Engineer: The target is a bacterial NYN domain-containing protein.

Target sequence: MRYLLVDAHSAIFSWPDLHDLHARNALAAREELTRRLTAYQDASGVRVVVVFDGKGARANSESVPGGIQVFYSGGGKTADCIIERLAAKYGGEQEITVATNDNLVRQTVITFGGLAISVDALRDLVGEAERDVSRRIRQHRRR

Starting binder sequence: QVSKEFLENFKKRFKEFKELVKKNGEKGYKKVVEEMRDMVKKLSDEEMEAFRKEFREFLKDIEEIKKQ

The predicted pose of the binder on its target:
């Protein structure tokens, strides 16, 4: 199984439209990121896990078919800690890729046998997946 | 709250891992990675936070030495 673990803070503050949205409404930015990542999971078949820093955090308690896993780090834990524990727990038997701009997290994930990409690379992957789906829908309808 | 012995053991394994990665394709590095993951899996949340703090400082020290 291929897994993509997303450092939500890195993505939101690096993707200009999500950063602008966050300034107006942090919850809306989190929902929009989740929507884009869900579409990416649907298009790619990669299992997406997104991790937010957050209050009153409750992990997404379900592995819902067609949905992504959402974790909130909650009191006393950081998103980095969650990501690194998940990479440690799954890294040997699963292909783990982490999207983050934090170099220490990247080095730790690599230490556990995972892969690390920047959130800009993630933005390109997610955007291309959305464009590919749109092209396929238009092609089928025209022909 | 993570022991001095744990930290020194982990740092030793990390240095071994870095050497094996340089050799690209060495089968030995998979076992070292598994050992490091097993060590970290057993940590409590409090121990994991302490470990991460110490390991981050260790990584910074290594990067500082390489720049000299």
């Amino acid at each position: 199984m291929r897994y993509l673990l997303v450092d939500a803070h890195s993505a939101i503050f690096s993707w200009p439209d999500l950063h602008d949205l966050h300034a107006r409404n942090a919850l809306a930015a989190r929902e929009e990121l989740t929507r884009r990542l869900t579409a990416y999971q649907d298009a790619s078949g990669v299992r997406v896990v997104v991790v937010f820093d957050g209050k009153g955090a409750r992990a997404n308690s379900e592995s819902v078919p067609g949905g992504i896993q959402v974790f909130y780090s909650g009191g006393g834990k950081t998103a980095d800690c969650i990501i690194e524990r998940l990479a440690a727990k799954y890294g040997g038997e699963q292909e783990i890729t982490v999207a983050t701009n934090d170099n220490l997290v990247r080095q730790t994930v690599i230490t556990f046998g995972g892969l690390a990409i920047s959130v800009d690379a993630l933005r390109d992957l997610v955007g291309e997946a959305e464009r590919d789906v749109s092209r396929r829908i238009r092609q089928h309808r025209r022909r | 709250q993570v022991s001095k012995e744990f930290l020194e053991n982990f740092k030793k394994r990390f240095k071994e891992f870095k050497e094996l990665v340089k050799k690209n394709g060495e089968k030995g590095y998979k076992k070292v990675v598994e050992e490091m993951r097993d060590m970290v899996k057993k940590l409590s949340d409090e121990e994991m936070e302490a470990f991460r703090k110490e390991f981050r400082e260790f990584l910074k020290d290594i990067e500082e030495i390489k720049k000299q």

Analyst: All structures and binding outcomes discussed here are computed predictions, not measurements.

Engineer: The first design makes two replacements in the binder, p.Val33Leu in helix 2 and p.Met48Ala in helix 3. What do the old residues touch, and what happens?

Analyst: The starting binder has no reliable placement on the target, so their contacts are unknown. The pair is predicted to diminish binding. The variant cannot be placed either, and the starting sequence remains the reference, the best design so far.

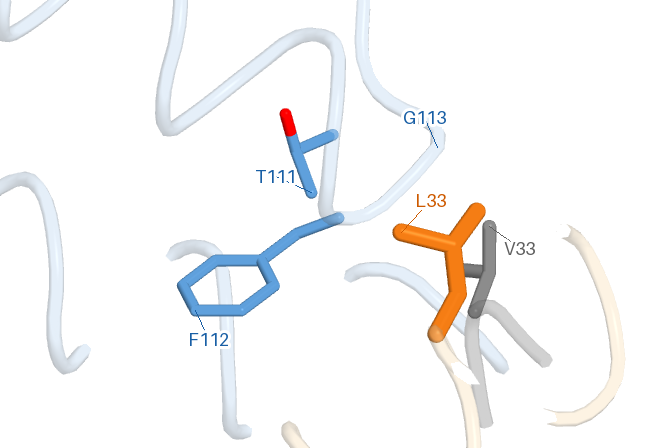
Binder replacement p.Val33Leu, with the old side chain in gray, the new one in orange, and target Thr111, Phe112 and Gly113 in blue. Throughout, dashed lines are the polar contacts of just the one model drawn; a bond that most other predictions lack is treated as absent in the text.

Engineer: What about p.Leu59Ser, which puts a small polar side chain in helix 3?

Analyst: Predicted affinity is about the same. The binder still has no settled position, and the leucine stays.

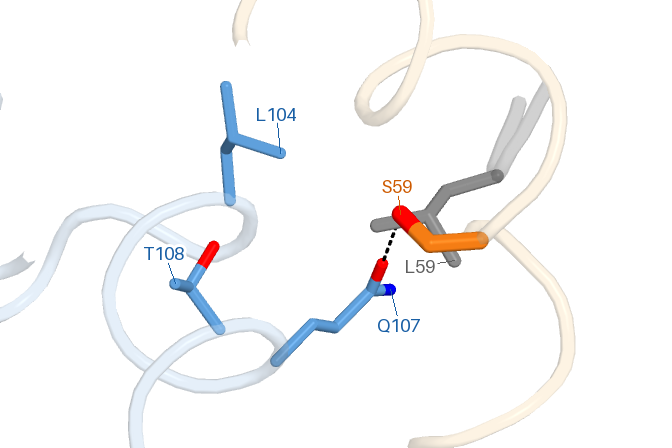
Replacement p.Leu59Ser with target Leu104, Gln107 and Thr108.

Engineer: Next come p.Val40Phe in helix 2 and p.Arg52Glu in helix 3, adding bulk and reversing a charge.

Analyst: Predicted affinity decreases. There is no dependable interface to interpret, and the effects of the two replacements cannot be separated.

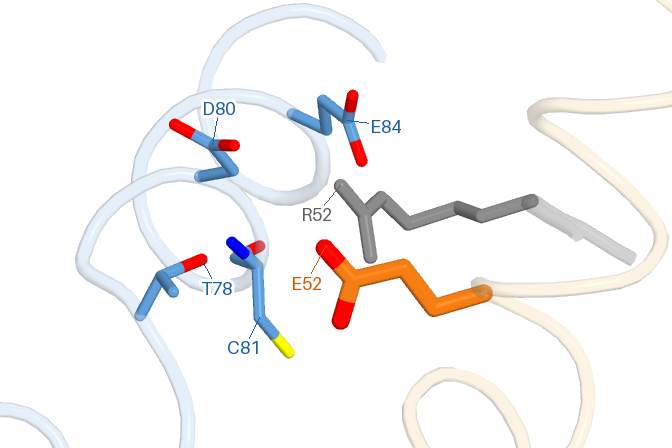
Replacement p.Arg52Glu with target Asp80, Cys81 and Glu84.

Engineer: Suppose two arginines go, through p.Arg37Leu in helix 2 and p.Arg52Gln.

Analyst: That is predicted to diminish binding. Two positive charges are lost, but with the placement uncertain, neither can be tied to a partner on the target.

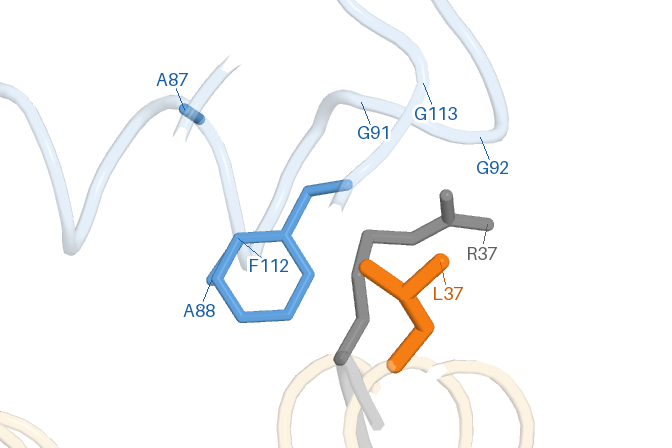
Replacement p.Arg37Leu with target Ala88, Gly91 and Phe112.

Engineer: And p.Asp45His, trading an acid for an imidazole ring early in helix 3?

Analyst: It leaves predicted binding essentially unchanged and the placement unresolved, so it is not kept.

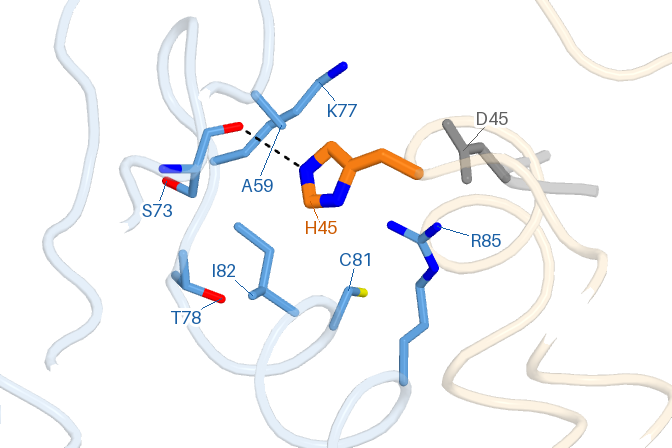
Replacement p.Asp45His with target Lys77, Cys81 and Arg85.

Engineer: How does p.Arg37Phe fare on its own?

Analyst: Exchanging the flexible, charged side chain for an aromatic ring decreases predicted affinity. No trustworthy contacts show why.

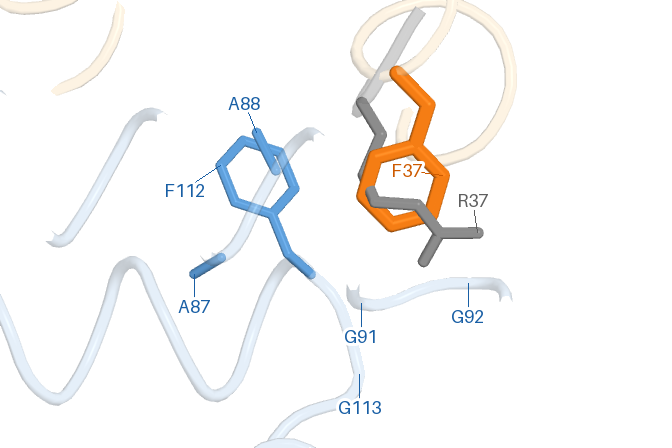
Replacement p.Arg37Phe with target Ala88, Gly91 and Phe112.

Engineer: What if two helix 2 side chains shrink, with p.Val33Ala and p.Arg37Ser?

Analyst: Predicted affinity holds roughly level. The binder still finds no definite site, and neither replacement carries forward.

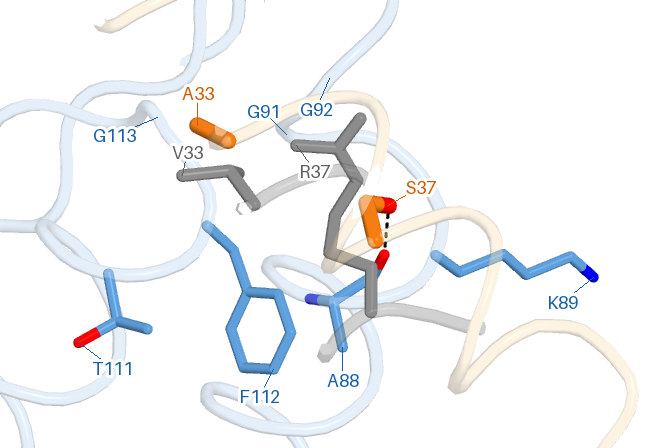
Replacements p.Arg37Ser and p.Val33Ala with target Ala88, Gly91, Thr111 and Phe112.

Engineer: Then there is p.Arg37Tyr, a ring bearing a hydroxyl.

Analyst: It is predicted to diminish binding, again without a clear placement. Since phenylalanine behaves similarly, a bulky ring probably suits this position poorly.

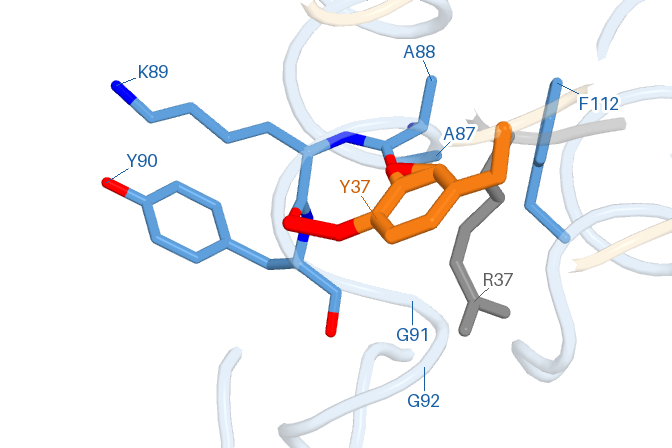
Replacement p.Arg37Tyr with target Ala88, Lys89, Gly91 and Phe112.

Engineer: What does p.Leu43Glu do, placing an acid in the loop between the binder's helices 2 and 3?

Analyst: It makes little difference to predicted affinity. Neither version can be positioned reliably on the target, and the starting sequence is still the reference.

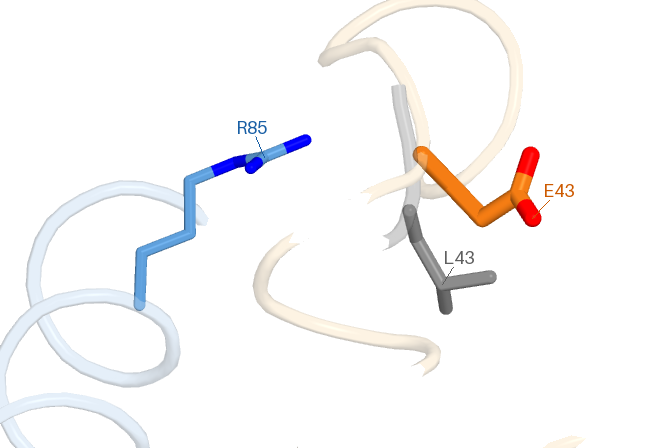
Replacement p.Leu43Glu with target Arg85.

Engineer: What do p.Arg37Lys and, in helix 3, p.Ile62Val do?

Analyst: Together they are predicted to boost binding greatly, and this design becomes the reference. The binder now has a well-defined position. Its Lys37 lies against target Ala88 and Phe112 and forms a hydrogen bond to the backbone of target Gly91. Lysine plausibly fits because its carbon chain covers nonpolar surface while its amine reaches a loop carbonyl. Binder Val62 makes no consistent target contact, but it could alter how the helices pack, so neither replacement gets sole credit.

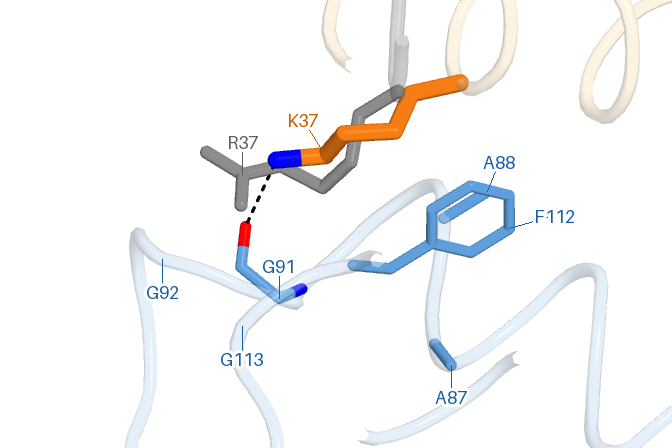
Replacement p.Arg37Lys with target Ala88, Gly91 and Phe112.

Engineer: On that reference, p.Arg52Trp and p.Leu59Phe put two aromatic rings on helix 3. What do they displace?

Analyst: Binder Arg52 forms salt bridges with target Asp80 and Glu84 and rests against Asp80 and Leu104, while binder Leu59 meets target Gln107. With both replaced, predicted affinity decreases sharply, and the binder loses its defined position. Removing a positive charge beside two acids is a likely cause, though crowding by either ring could contribute. Neither replacement is kept.

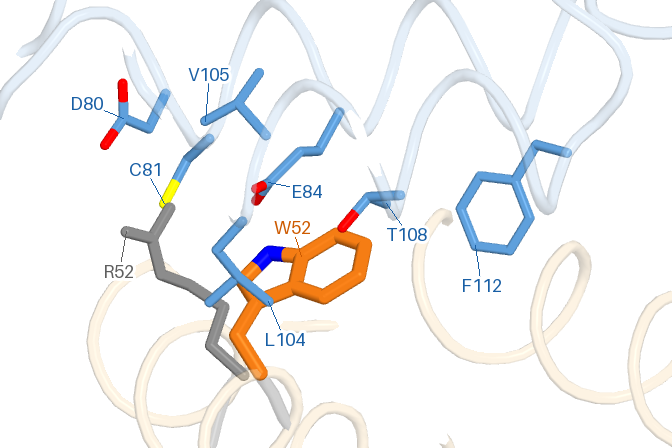
Replacement p.Arg52Trp laid onto the reference's pose, with target Asp80, Glu84 and Leu104.

Engineer: The next design combines p.Lys41Ile in helix 2 with p.Asp45Tyr.

Analyst: Binder Lys41 touches target Ala88, and binder Asp45 sits against target Lys77 and pairs its charge with target Arg85. Predicted binding comes out about even, so the reference stands. Ile41 reaches both Ala88 and Lys89 of the target, while Tyr45 contacts target Lys77 and Cys81 but gives up the salt bridge. New hydrogen bonds join binder Lys37 to the backbone of target Phe112 and the backbone of binder Val40 to target Arg85, which loses its bond to the backbone of binder Ser44. Gains and losses may be cancelling.

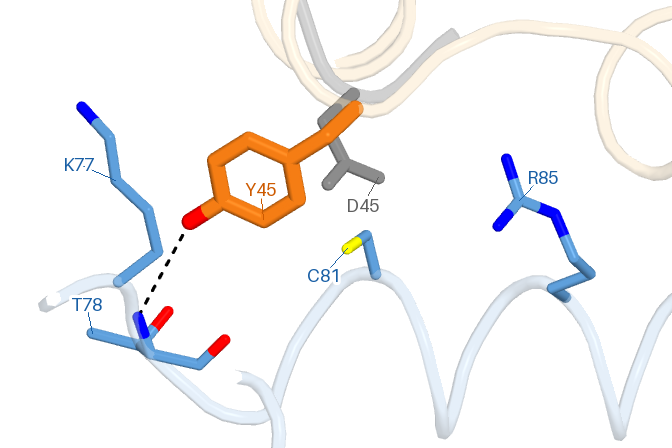
Replacement p.Asp45Tyr with target Lys77, Cys81 and Arg85.

Engineer: How about p.Met48Ser, shortening a helix 3 side chain?

Analyst: The methionine lies against target Cys81, and replacing it is predicted to diminish binding. Serine still touches that cysteine, and binder Lys41 picks up target Lys89, but the hydrogen bond between the binder's Ser44 backbone and target Arg85 disappears. A short polar side chain probably fills this space less well than a long nonpolar one. Methionine stays.

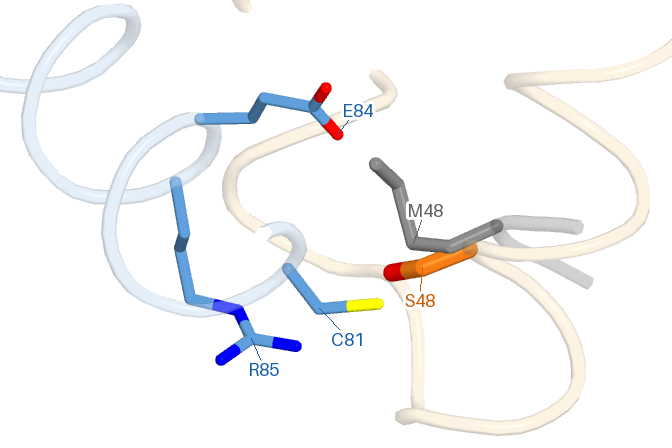
Replacement p.Met48Ser with target Cys81, Glu84 and Arg85.

Engineer: What happens with p.Lys41Leu?

Analyst: In the reference, that lysine contacts only target Ala88. Predicted affinity increases, and the leucine design becomes the reference. Leu41 covers target Ala88 and Lys89, and the hydrogen bonds from binder Lys37 to the target's Phe112 backbone and from the binder's Val40 backbone to target Arg85 appear again. Binder Arg52 loses its contact and salt bridge with target Asp80.

Leucine likely suits the alanine's methyl group and the carbon chain of Lys89, and it removes a positive charge near that target lysine. Isoleucine makes the same contacts without a net predicted gain, perhaps because p.Asp45Tyr offsets it or because isoleucine favors helices less.

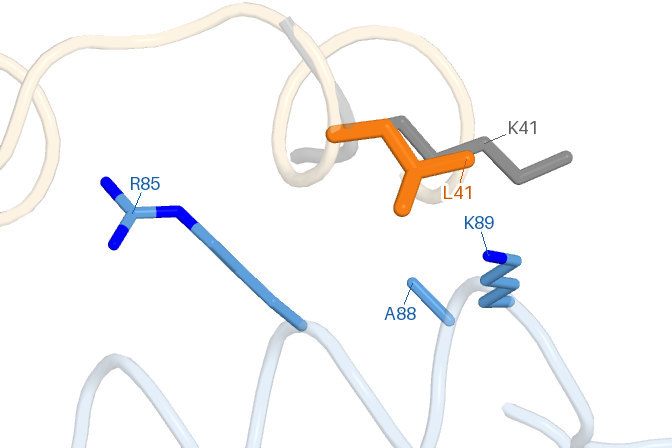
Replacement p.Lys41Leu with target Arg85, Ala88 and Lys89.

Engineer: Next is p.Phe55Leu in helix 3. Where does the ring sit?

Analyst: It spans target Leu104, Gln107, Thr108 and Thr111, all on one helix. With leucine there, predicted affinity hardly moves, and the reference keeps phenylalanine. Leu55 reaches only the two threonines, and the two hydrogen bonds that come with Leu41 are lost. Meanwhile, binder Phe51 gains contact with target Phe112, and binder Asp45 with target Cys81. The interface seems able to adjust around a smaller hydrophobic residue.

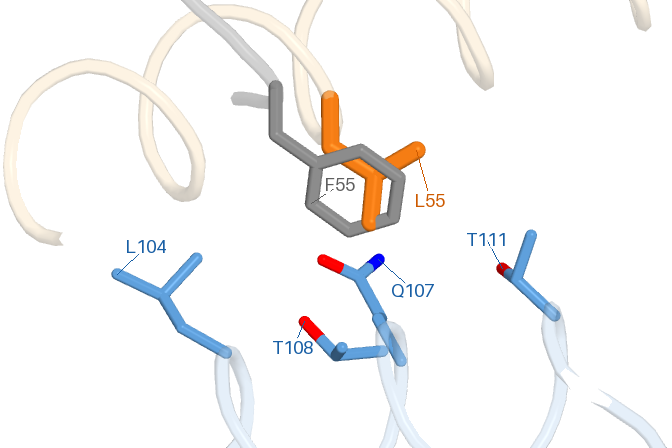
Replacement p.Phe55Leu with target Leu104, Gln107, Thr108 and Thr111.

Engineer: And p.Glu49Gln, turning an acid on helix 3 into an amide?

Analyst: Binder Glu49 has no persistent contact with the target. Its replacement is predicted to diminish binding and is dropped. Gln49 only grazes target Thr78 and Cys81, and binder Arg52 regains its salt bridge to target Asp80. These contacts do not explain the decrease.

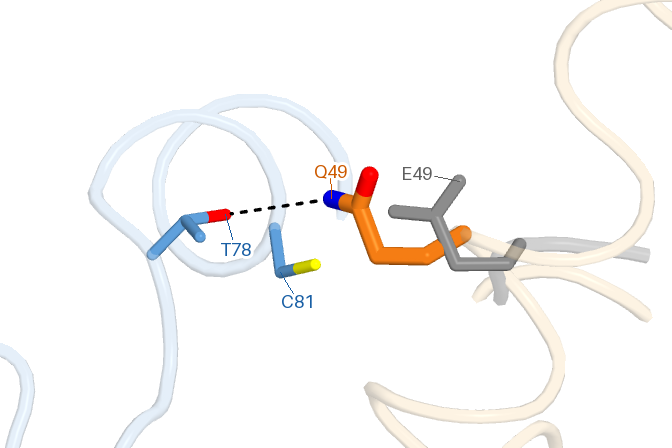
Replacement p.Glu49Gln with target Thr78 and Cys81.

Engineer: What does p.Arg52Glu do by itself on this reference?

Analyst: Here the arginine forms a salt bridge with target Glu84 and leans on target Leu104. Reversing its charge decreases predicted affinity. Glu52 touches both residues, but now sets a negative charge close to Glu84. Attraction presumably turns into repulsion, which is consistent with the poorer predictions for the paired designs that also remove this arginine. Arg52 is retained.

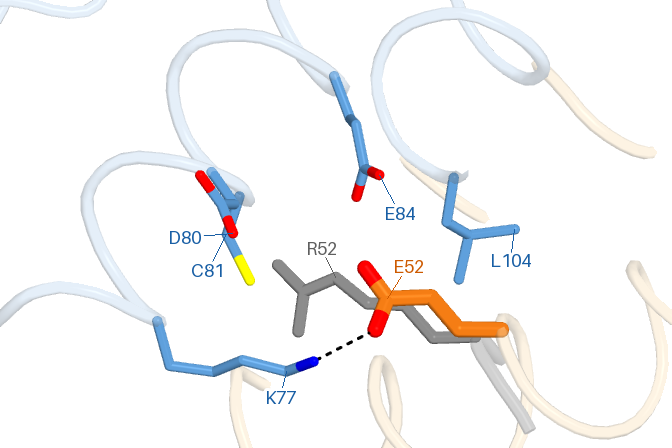
Replacement p.Arg52Glu with target Asp80, Glu84 and Leu104.

Engineer: How does p.Phe55Ser compare with the reference?

Analyst: It removes the ring that covers target Leu104, Gln107, Thr108 and Thr111, and it is predicted to diminish binding severely. Ser55 merely brushes Leu104. Binder Lys37 loses its hydrogen bond to target Gly91, and binder Met48 its contact with target Glu84, although binder Arg52 recovers its contact and salt bridge with target Asp80. Since leucine is tolerated, the position appears to need hydrophobic bulk more than an aromatic ring as such. Phenylalanine stays.

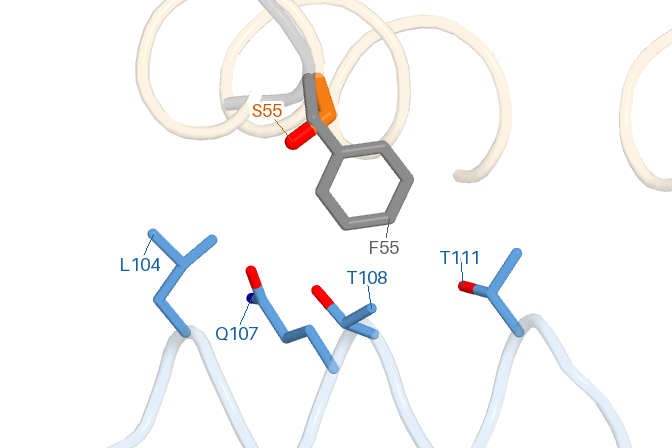
Replacement p.Phe55Ser with target Leu104, Gln107, Thr108 and Thr111.

Engineer: What about p.Leu43Ser, in the binder's connecting loop?

Analyst: Leu43 engages the target through a hydrogen bond from its backbone to Arg85. With serine, predicted affinity decreases steeply, so the reference is unchanged. That bond survives, binder Val33 gains contact with target Phe112, and binder Arg52 pairs with target Asp80, so the contacts do not account for the loss. The leucine may brace the loop within the binder's own fold. Glutamate here has little effect on the starting sequence, but that design has no defined interface to lose.

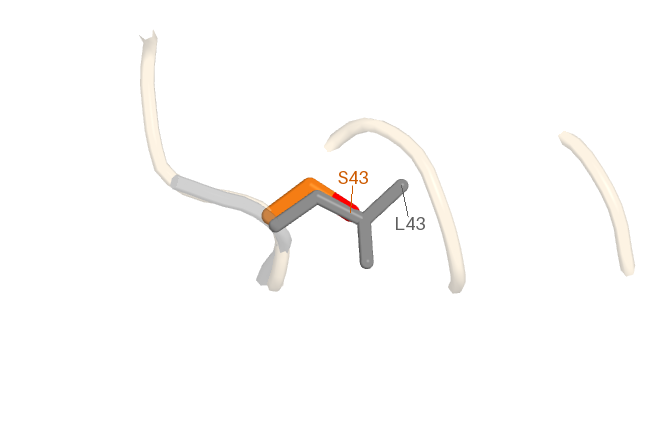
Replacement p.Leu43Ser, with no target residue near enough to be drawn.

Engineer: Which design is best overall?

Analyst: The one carrying p.Arg37Lys, p.Lys41Leu and p.Ile62Val. Its predicted affinity is far above that of the start, and its interface is modelled with confidence.

Final binder sequence: QVSKEFLENFKKRFKEFKELVKKNGEKGYKKVVEEMKDMVLKLSDEEMEAFRKEFREFLKDVEEIKKQ

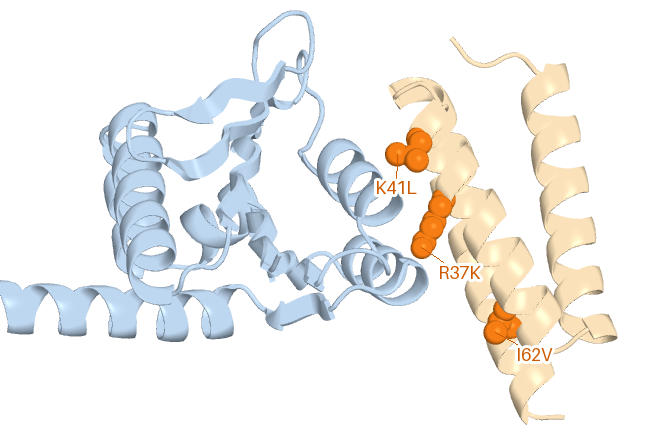
The final complex, with the target in pale blue, the binder in pale orange, and side chains that differ from the start as orange spheres.

Engineer: So what does this target want from a binder?

Analyst: The predictions favor two binder helices laid against the target's helical surface, with nonpolar contacts supported by matched charges. On helix 2, they favor lysine at position 37, lying on target Ala88 and Phe112 and bonding to the backbones of Gly91 and Phe112, though its benefit is seen only alongside Val62. Leucine at 41 suits target Ala88 and Lys89. Binder Val33, Met36 and Val40 add nonpolar cover around target Thr111 and Phe112, and the backbones of binder Val40 and Leu43 hold target Arg85.

On helix 3, they favor a long nonpolar side chain at 48 against target Cys81 and Glu84, arginine at 52 opposite Glu84, and a sizeable hydrophobic residue at 55, either phenylalanine or leucine. Binder Asp45 pairs with target Lys77 and Arg85, although no design shows it to be essential. Binder Arg56 and Leu59 extend the contact to target Leu104 and Gln107, respectively.

The predictions argue against aromatic rings at 37, an acid at 52, and serine at 48 or 55. They also favor keeping Leu43 and Glu49, whose side chains appear to matter even without a steady hold on the target.